Shaping a minibinder for a YdhG-like protein

The target is a YdhG-like domain-containing protein from Actinomycetes, and the sequence used here may be just one domain of it. The binding site spans strands and neighbouring loops. It presents positively charged lysines and arginines, several neutral polar side chains, and hydrophobic groups that include a tryptophan.

Target sequence: MTMNRNSEVDAFMETVGHPQKEAVEYLRAVILEAEPELTEQVKWNAPSFCRDGTDRITFQLKSRDVQLIFHRGVAVKDDAATFSFEDPSGLLKWRTADRGLVTFKDLDDIKAHEEAFVGLVGRWVRA

The starting design is a helical minibinder of 84 residues: MSMYEKLIELARKLGFPEEYADPIFGFFEELEEFEDEETLLEKFVNILKRVKKEGESEKEREKLLYKYLEELEEELEEEEEEEQ

In silico complex, binder last:
């Protein structure tokens, strides 16, 4: 158990019926272990990871796949058009200039890209 | 303009935080096989207006949004079954 786990998110996940639930829980643990400064909450019926009071990475559980939305908080910032972030891993697919999506099919897919993903998370939450 | 960007603009115009686009887009991806994009946008506008009128807190608005999106999904799936 990591210091940054939230028991309310644990309880929420017990109610989740996602087809890739094991993969979601694995990836949640990977994120929390990699970045101890993140806190978590339930947002939009999914685990969401916060830094400095701002949600930065939020699961999207509506899809059958394991999806994470990488974002810069509640509102598009004035600098969205000039925001630049390099992702050499290719995991992040941009939806707007400063919001992107990471998708994994299943647990094996997560494990195959885990090191690159952890690197992406670290760079993202500090960006 | 992508559908995702249209949803961000819609949320902004109706006075919601832009993050509301994310759950709506998740439902859009499932619903586009049942209904065309323009019709779905009209339905999303109506749902957001209901959420704004009825929701008194951010937590309540989140719950209402999901409730109405799930109701829309059920409605459209039912209509497709009747056409078979």

The binder meets the target mainly through helices 2 and 4, with a contribution from Y4 in helix 1. Each variant is made from the best design so far and compared with it, and every substitution is in the binder. All structures and outcomes here are computed predictions, plausible but untested by experiment.

1. Q: Relative to the starting design, would E29Q be expected to raise or lower binding to the target? A: Neither; it would likely leave binding unchanged. E29, in helix 2, forms a salt bridge with the target's R95. Glutamine is similar in size but uncharged, and it hydrogen bonds to the target's Q67 instead. One polar interaction seems to stand in for the other, and the starting design stays in place.

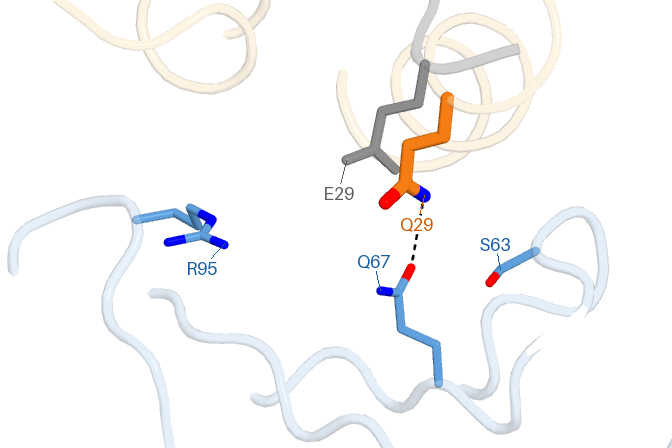
E29Q near the target's S63, Q67 and R95, with the old side chain in gray, the new one in orange and target residues in blue. Here and below, any dashes link polar atoms that lie close in one sampled model; the text counts only contacts that most of the models share.

2. Q: Would the Y66F variant be predicted to bind more weakly than the best design so far, or more strongly? A: More strongly, most likely. Y66, in helix 4, rests against the target's W44 and N45, and hydrogen bonds to the backbone of W44. Phenylalanine gives up that bond but keeps the ring contacts, while the binder's E19 gains contact with the target's V74. The hydroxyl may have been costing more in lost water contacts or awkward geometry than its bond repaid. Y66F is carried forward.

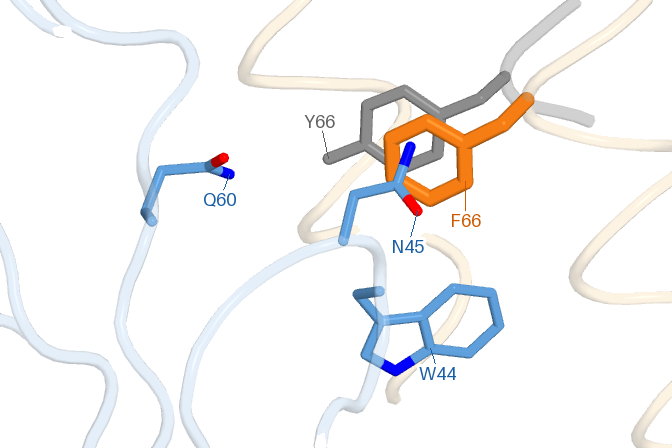
Y66F beside the target's W44, N45 and Q60.

3. Q: Rate the predicted effect of Y20K: helps, hurts, or neutral? A: It hurts, and badly. Y20, in helix 2, lies against the target's W44. With lysine there, the binder can no longer be placed on the target with confidence, so its new contacts are unknown. A flexible, charged chain is probably a poor replacement for an aromatic ring next to tryptophan, especially with the target's positive K43 nearby. Y20 stays.

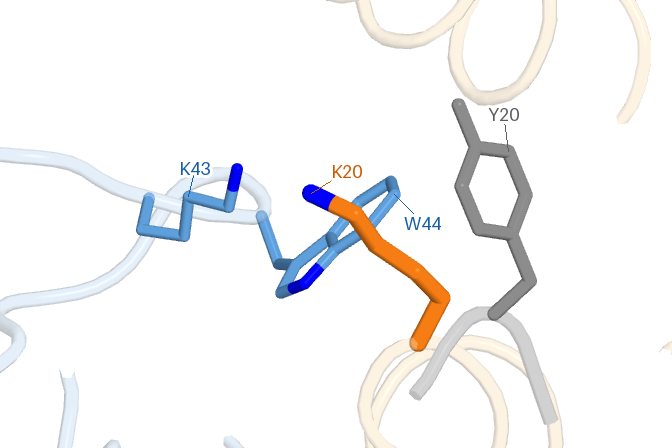
Y20K, laid onto the earlier design's pose, with the target's K43 and W44.

4. Q: Does F27R make this a better binder in the predictions? A: No, a far worse one. F27, in helix 2, leans on the target's K62, whose long hydrocarbon stem is a suitable partner for a ring. The arginine variant has no reliable modelled position on the target. Removing the ring and bringing a positive charge close to a lysine could both contribute. The substitution is dropped.

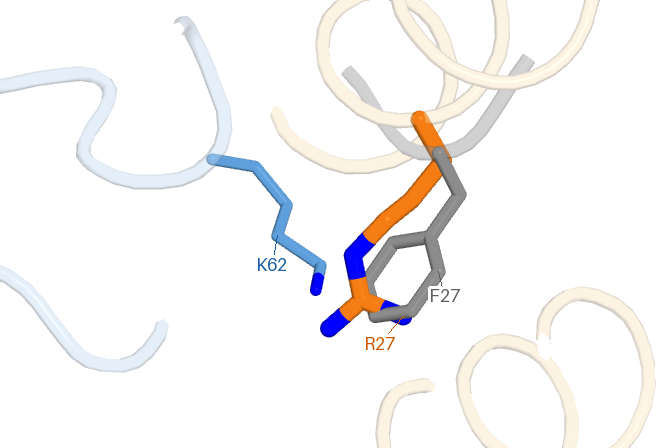
F27R next to the target's K62.

5. Q: How does predicted affinity change with P23V? A: It holds steady. P23, in helix 2, touches the target's W44, and valine, another small nonpolar residue, does the same. Elsewhere, the binder's E18 gains contact with the target's R99, while its E19 and L65 lose contact with the target's V74 and W44, respectively. These shifts appear to balance out, and proline is retained.

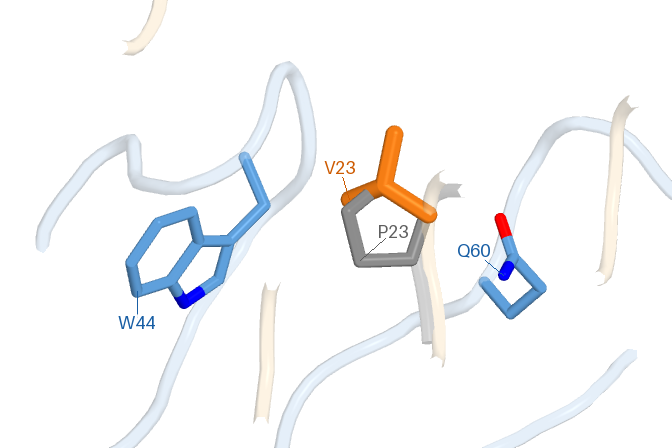
P23V with the target's W44 and Q60.

6. Q: The claim is that D22A gives a better predicted binder than the best design so far. Agree or disagree? A: Disagree; it is predicted to bind much worse. D22, in helix 2, forms a salt bridge with the target's R99, sits against its I69, and makes a backbone hydrogen bond with its Q60. Alanine is smaller and has no charge, and the variant yields no dependable binding arrangement. This suggests that the aspartate helps anchor the helix, so D22 is kept.

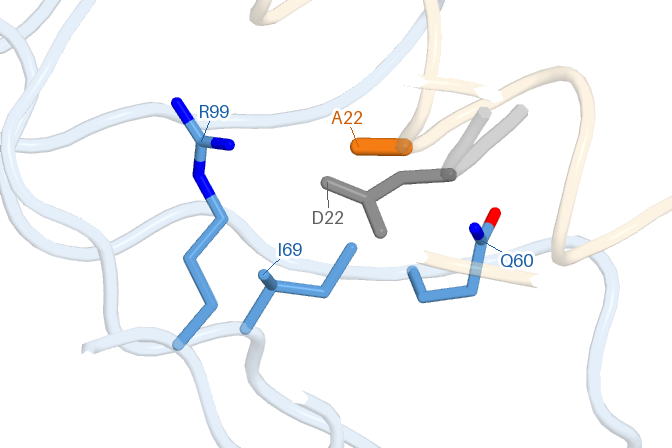
D22A among the target's Q60, I69 and R99.

7. Q: Would V51I be expected to raise or lower binding? A: Neither, most likely. V51 is in helix 3 and makes no consistent contact with the target, and the same is true of isoleucine. A little extra hydrophobic bulk away from the interface apparently matters little. The best design so far is unchanged.

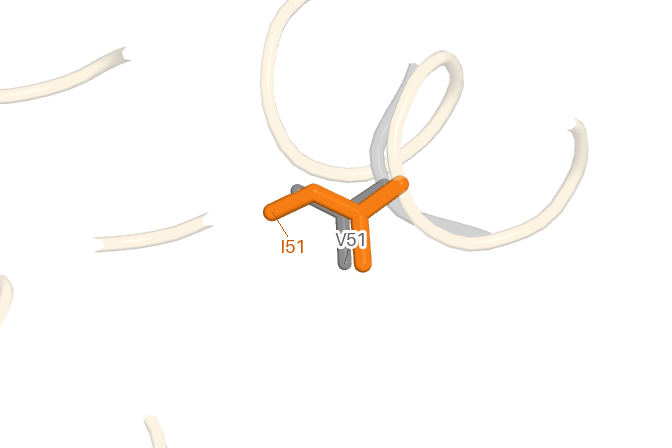
V51I, with no target residue close enough to be drawn.

8. Q: Would the D22N variant be predicted to bind more weakly or more strongly? A: More weakly, most likely. Asparagine has nearly the shape of aspartate, and it preserves the contact with the target's I69 and the backbone hydrogen bond with Q60. What disappears is the salt bridge with the target's R99. Since the loss is milder than with alanine, both shape and negative charge seem to count at this position. D22 stays.

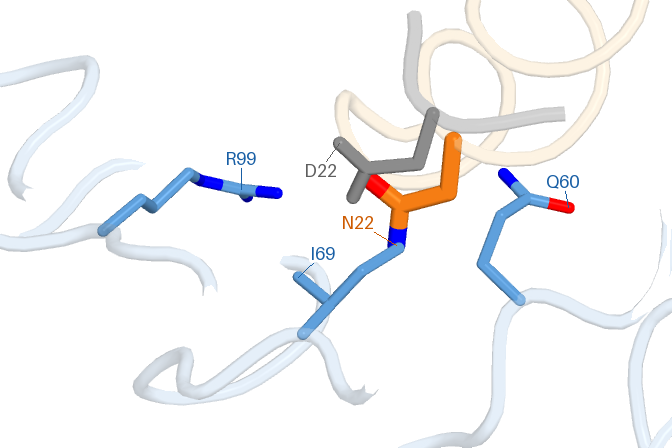
D22N among the target's Q60, I69 and R99.

9. Q: Is G26A predicted to help, hurt, or be neutral? A: To help. G26, in helix 2, only grazes the target's Q60 and K62, whereas the methyl group of alanine settles against both. The binder's E19 loses its contact with the target's V74. Alanine probably fills a small gap, and it also generally favors a helix more than glycine does. G26A joins Y66F in the best design so far.

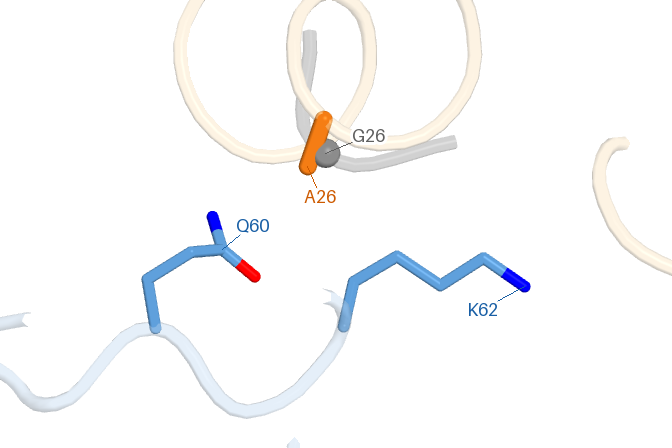
G26A facing the target's Q60 and K62.

10. Q: Does F25L make the design a better predicted binder? A: No, a worse one. F25, in helix 2, lies against the target's R95, which leucine scarcely reaches. The binder's D22 also loses its backbone hydrogen bond with the target's Q60, although E19 regains contact with V74 on the target. A flat aromatic face pairs well with arginine, and a smaller, branched side chain likely cannot reproduce that fit. F25 is retained.

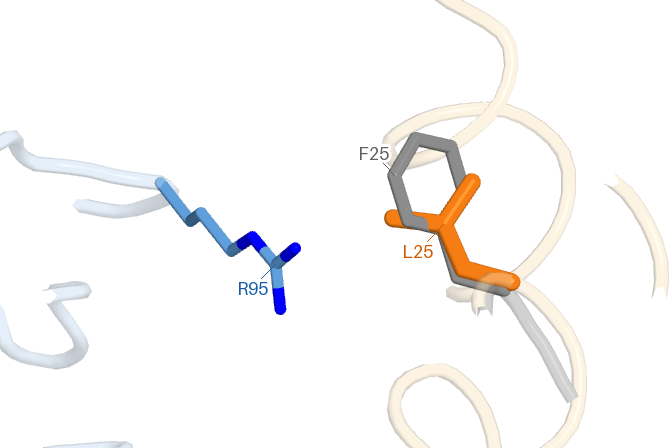
F25L beside the target's R95.

11. Q: What happens to predicted affinity with E19M? A: It stays about level. In this design E19, in helix 2, contacts the target's W44. Methionine keeps that contact and also reaches the target's T58, I69 and H71, while the binder's P23 comes away from W44. The longer reach brings no clear gain, perhaps because it is offset by that loss. The variant is not adopted.

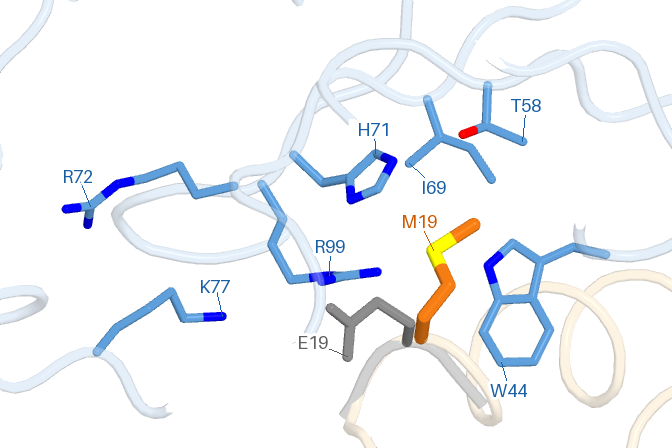
E19M with nearby target residues, including W44, T58, I69 and H71.

12. Q: The claim is that E18T and F27Y together improve predicted binding. Agree or disagree? A: Agree, the variant is predicted to bind better. Both positions are in helix 2. E18 only brushes the target's K77 and R99, whereas threonine hydrogen bonds to R99 through both side-chain and backbone interactions. Y27 rests on the target's K62 as F27 did, and the binder's E19 gains contact with the target's G73 and V74. The new hydrogen bonding is a plausible explanation, but neither substitution is tested alone, so the gain belongs to the pair. Both are carried forward.

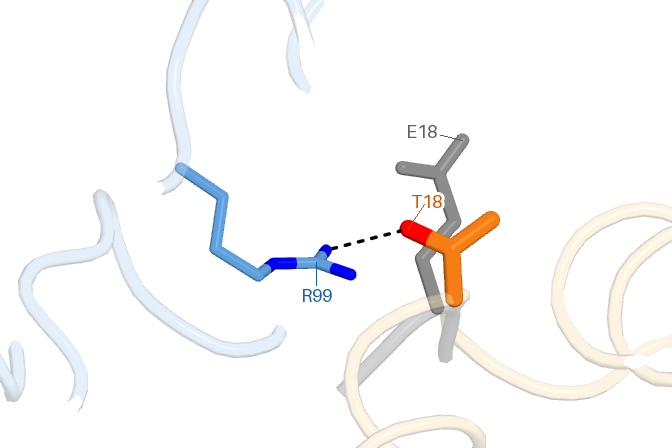
E18T next to the target's R99.

13. Q: Would Y27Q be expected to raise or lower binding? A: Lower it, most likely, and by a lot. The tyrosine ring lies against the target's K62, and glutamine replaces that packing with a hydrogen bond to the same lysine. The binder's D22 also loses a salt bridge that it has by now formed with the target's R95. Phenylalanine and tyrosine both serve here while arginine and glutamine do not, which points to the aromatic ring as the important feature. Y27 stays.

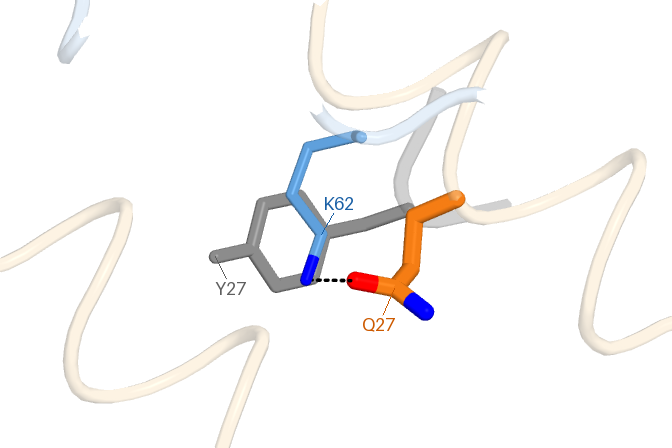
Y27Q next to the target's K62.

14. Q: Would the E30D variant be predicted to bind more weakly than the best design so far, or more strongly? A: Probably neither; they are roughly equal. E30, in helix 2, sits against the target's K62, and the shorter aspartate forms a salt bridge with it. Both carry a negative charge near that lysine, so the trade may be an even one. E30 is kept.

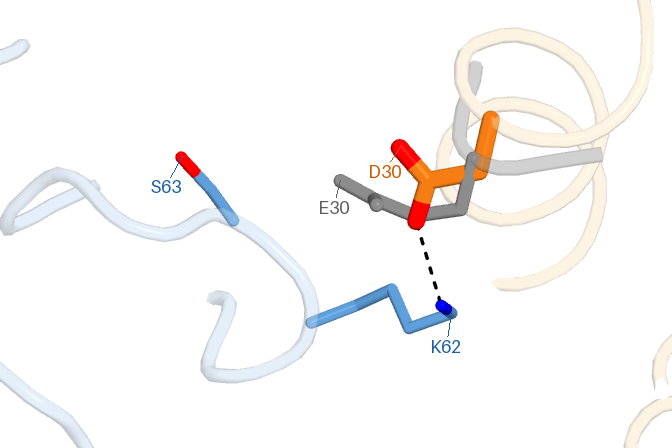
E30D with the target's K62 and S63.

15. Q: Rate the predicted effect of E19I: helps, hurts, or neutral? A: Neutral. E19 now touches the target's W44, G73, V74 and R99, with a salt bridge to R99. Isoleucine contacts W44, H71 and R99, giving up the salt bridge along with G73 and V74. The binder's E62 gains a hydrogen bond to the target's W44, but Y20 and P23 both lose their packing against it. Gains and losses seem to cancel, and the variant is set aside.

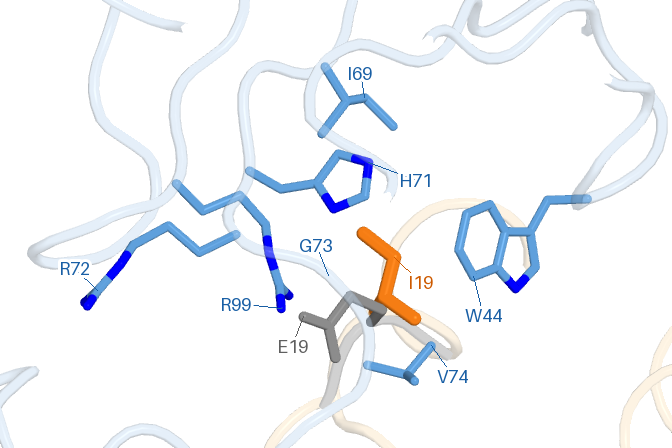
E19I with nearby target residues, including W44, H71, V74 and R99.

16. Q: With E18T and F27Y now present, does E19M make the design a better predicted binder? A: Yes, it does. Like isoleucine, methionine lies against the target's W44, H71 and R99, and gives up glutamate's salt bridge and its contacts with G73 and V74. The binder's P23 again leaves W44, but Y20 stays against it, perhaps because an unbranched, flexible side chain is easier to accommodate. The contacts do not fully explain why the same substitution was neutral in variant 11, though T18's hold on the target's R99 may make glutamate easier to spare. E19M is carried forward.

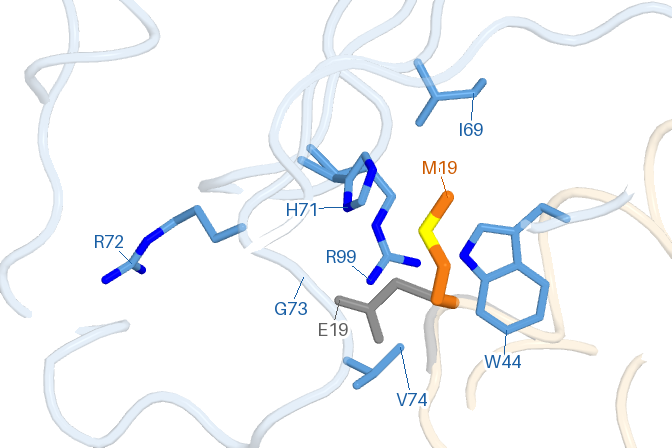
E19M with nearby target residues, including W44, H71, V74 and R99.

The best design overall carries E18T, E19M, G26A, F27Y and Y66F. It is predicted to bind far better than the starting design, and its interface is modelled with confidence.

Final sequence: MSMYEKLIELARKLGFPTMYADPIFAYFEELEEFEDEETLLEKFVNILKRVKKEGESEKEREKLLFKYLEELEEELEEEEEEEQ

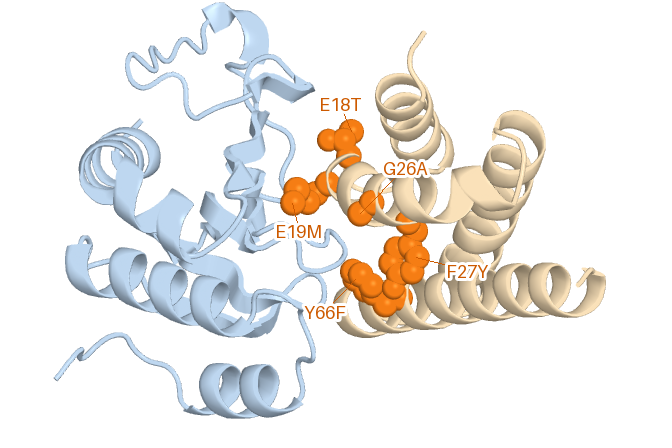
The whole final complex, with the target in pale blue, the binder in pale orange and the side chains that differ from the start as orange spheres.

The predictions favor a binder that pairs hydrophobic packing with well-placed negative charge. Around the target's W44, they favor an aromatic ring at binder position 20, phenylalanine over tyrosine at 66, and methionine at 19 when T18 and Y27 accompany it. Facing the target's R95 and R99, they favor aspartate at 22 and an aromatic ring at 25, with threonine at 18 supported only as part of a pair with Y27. Against the target's K62, they favor alanine over glycine at 26 and an aromatic ring at 27. The binder's E62 and E73 also form salt bridges with the target's K43 and K62, respectively, though neither is varied.

Positions 23, 29, 30 and 51 of the binder tolerate the conservative substitutions tried. The changes to avoid, according to the predictions, are removing the charge at 22, replacing the ring at 25 with leucine, and trading the rings at 20 or 27 for positively charged or flexible polar side chains, even when the replacement makes a new hydrogen bond.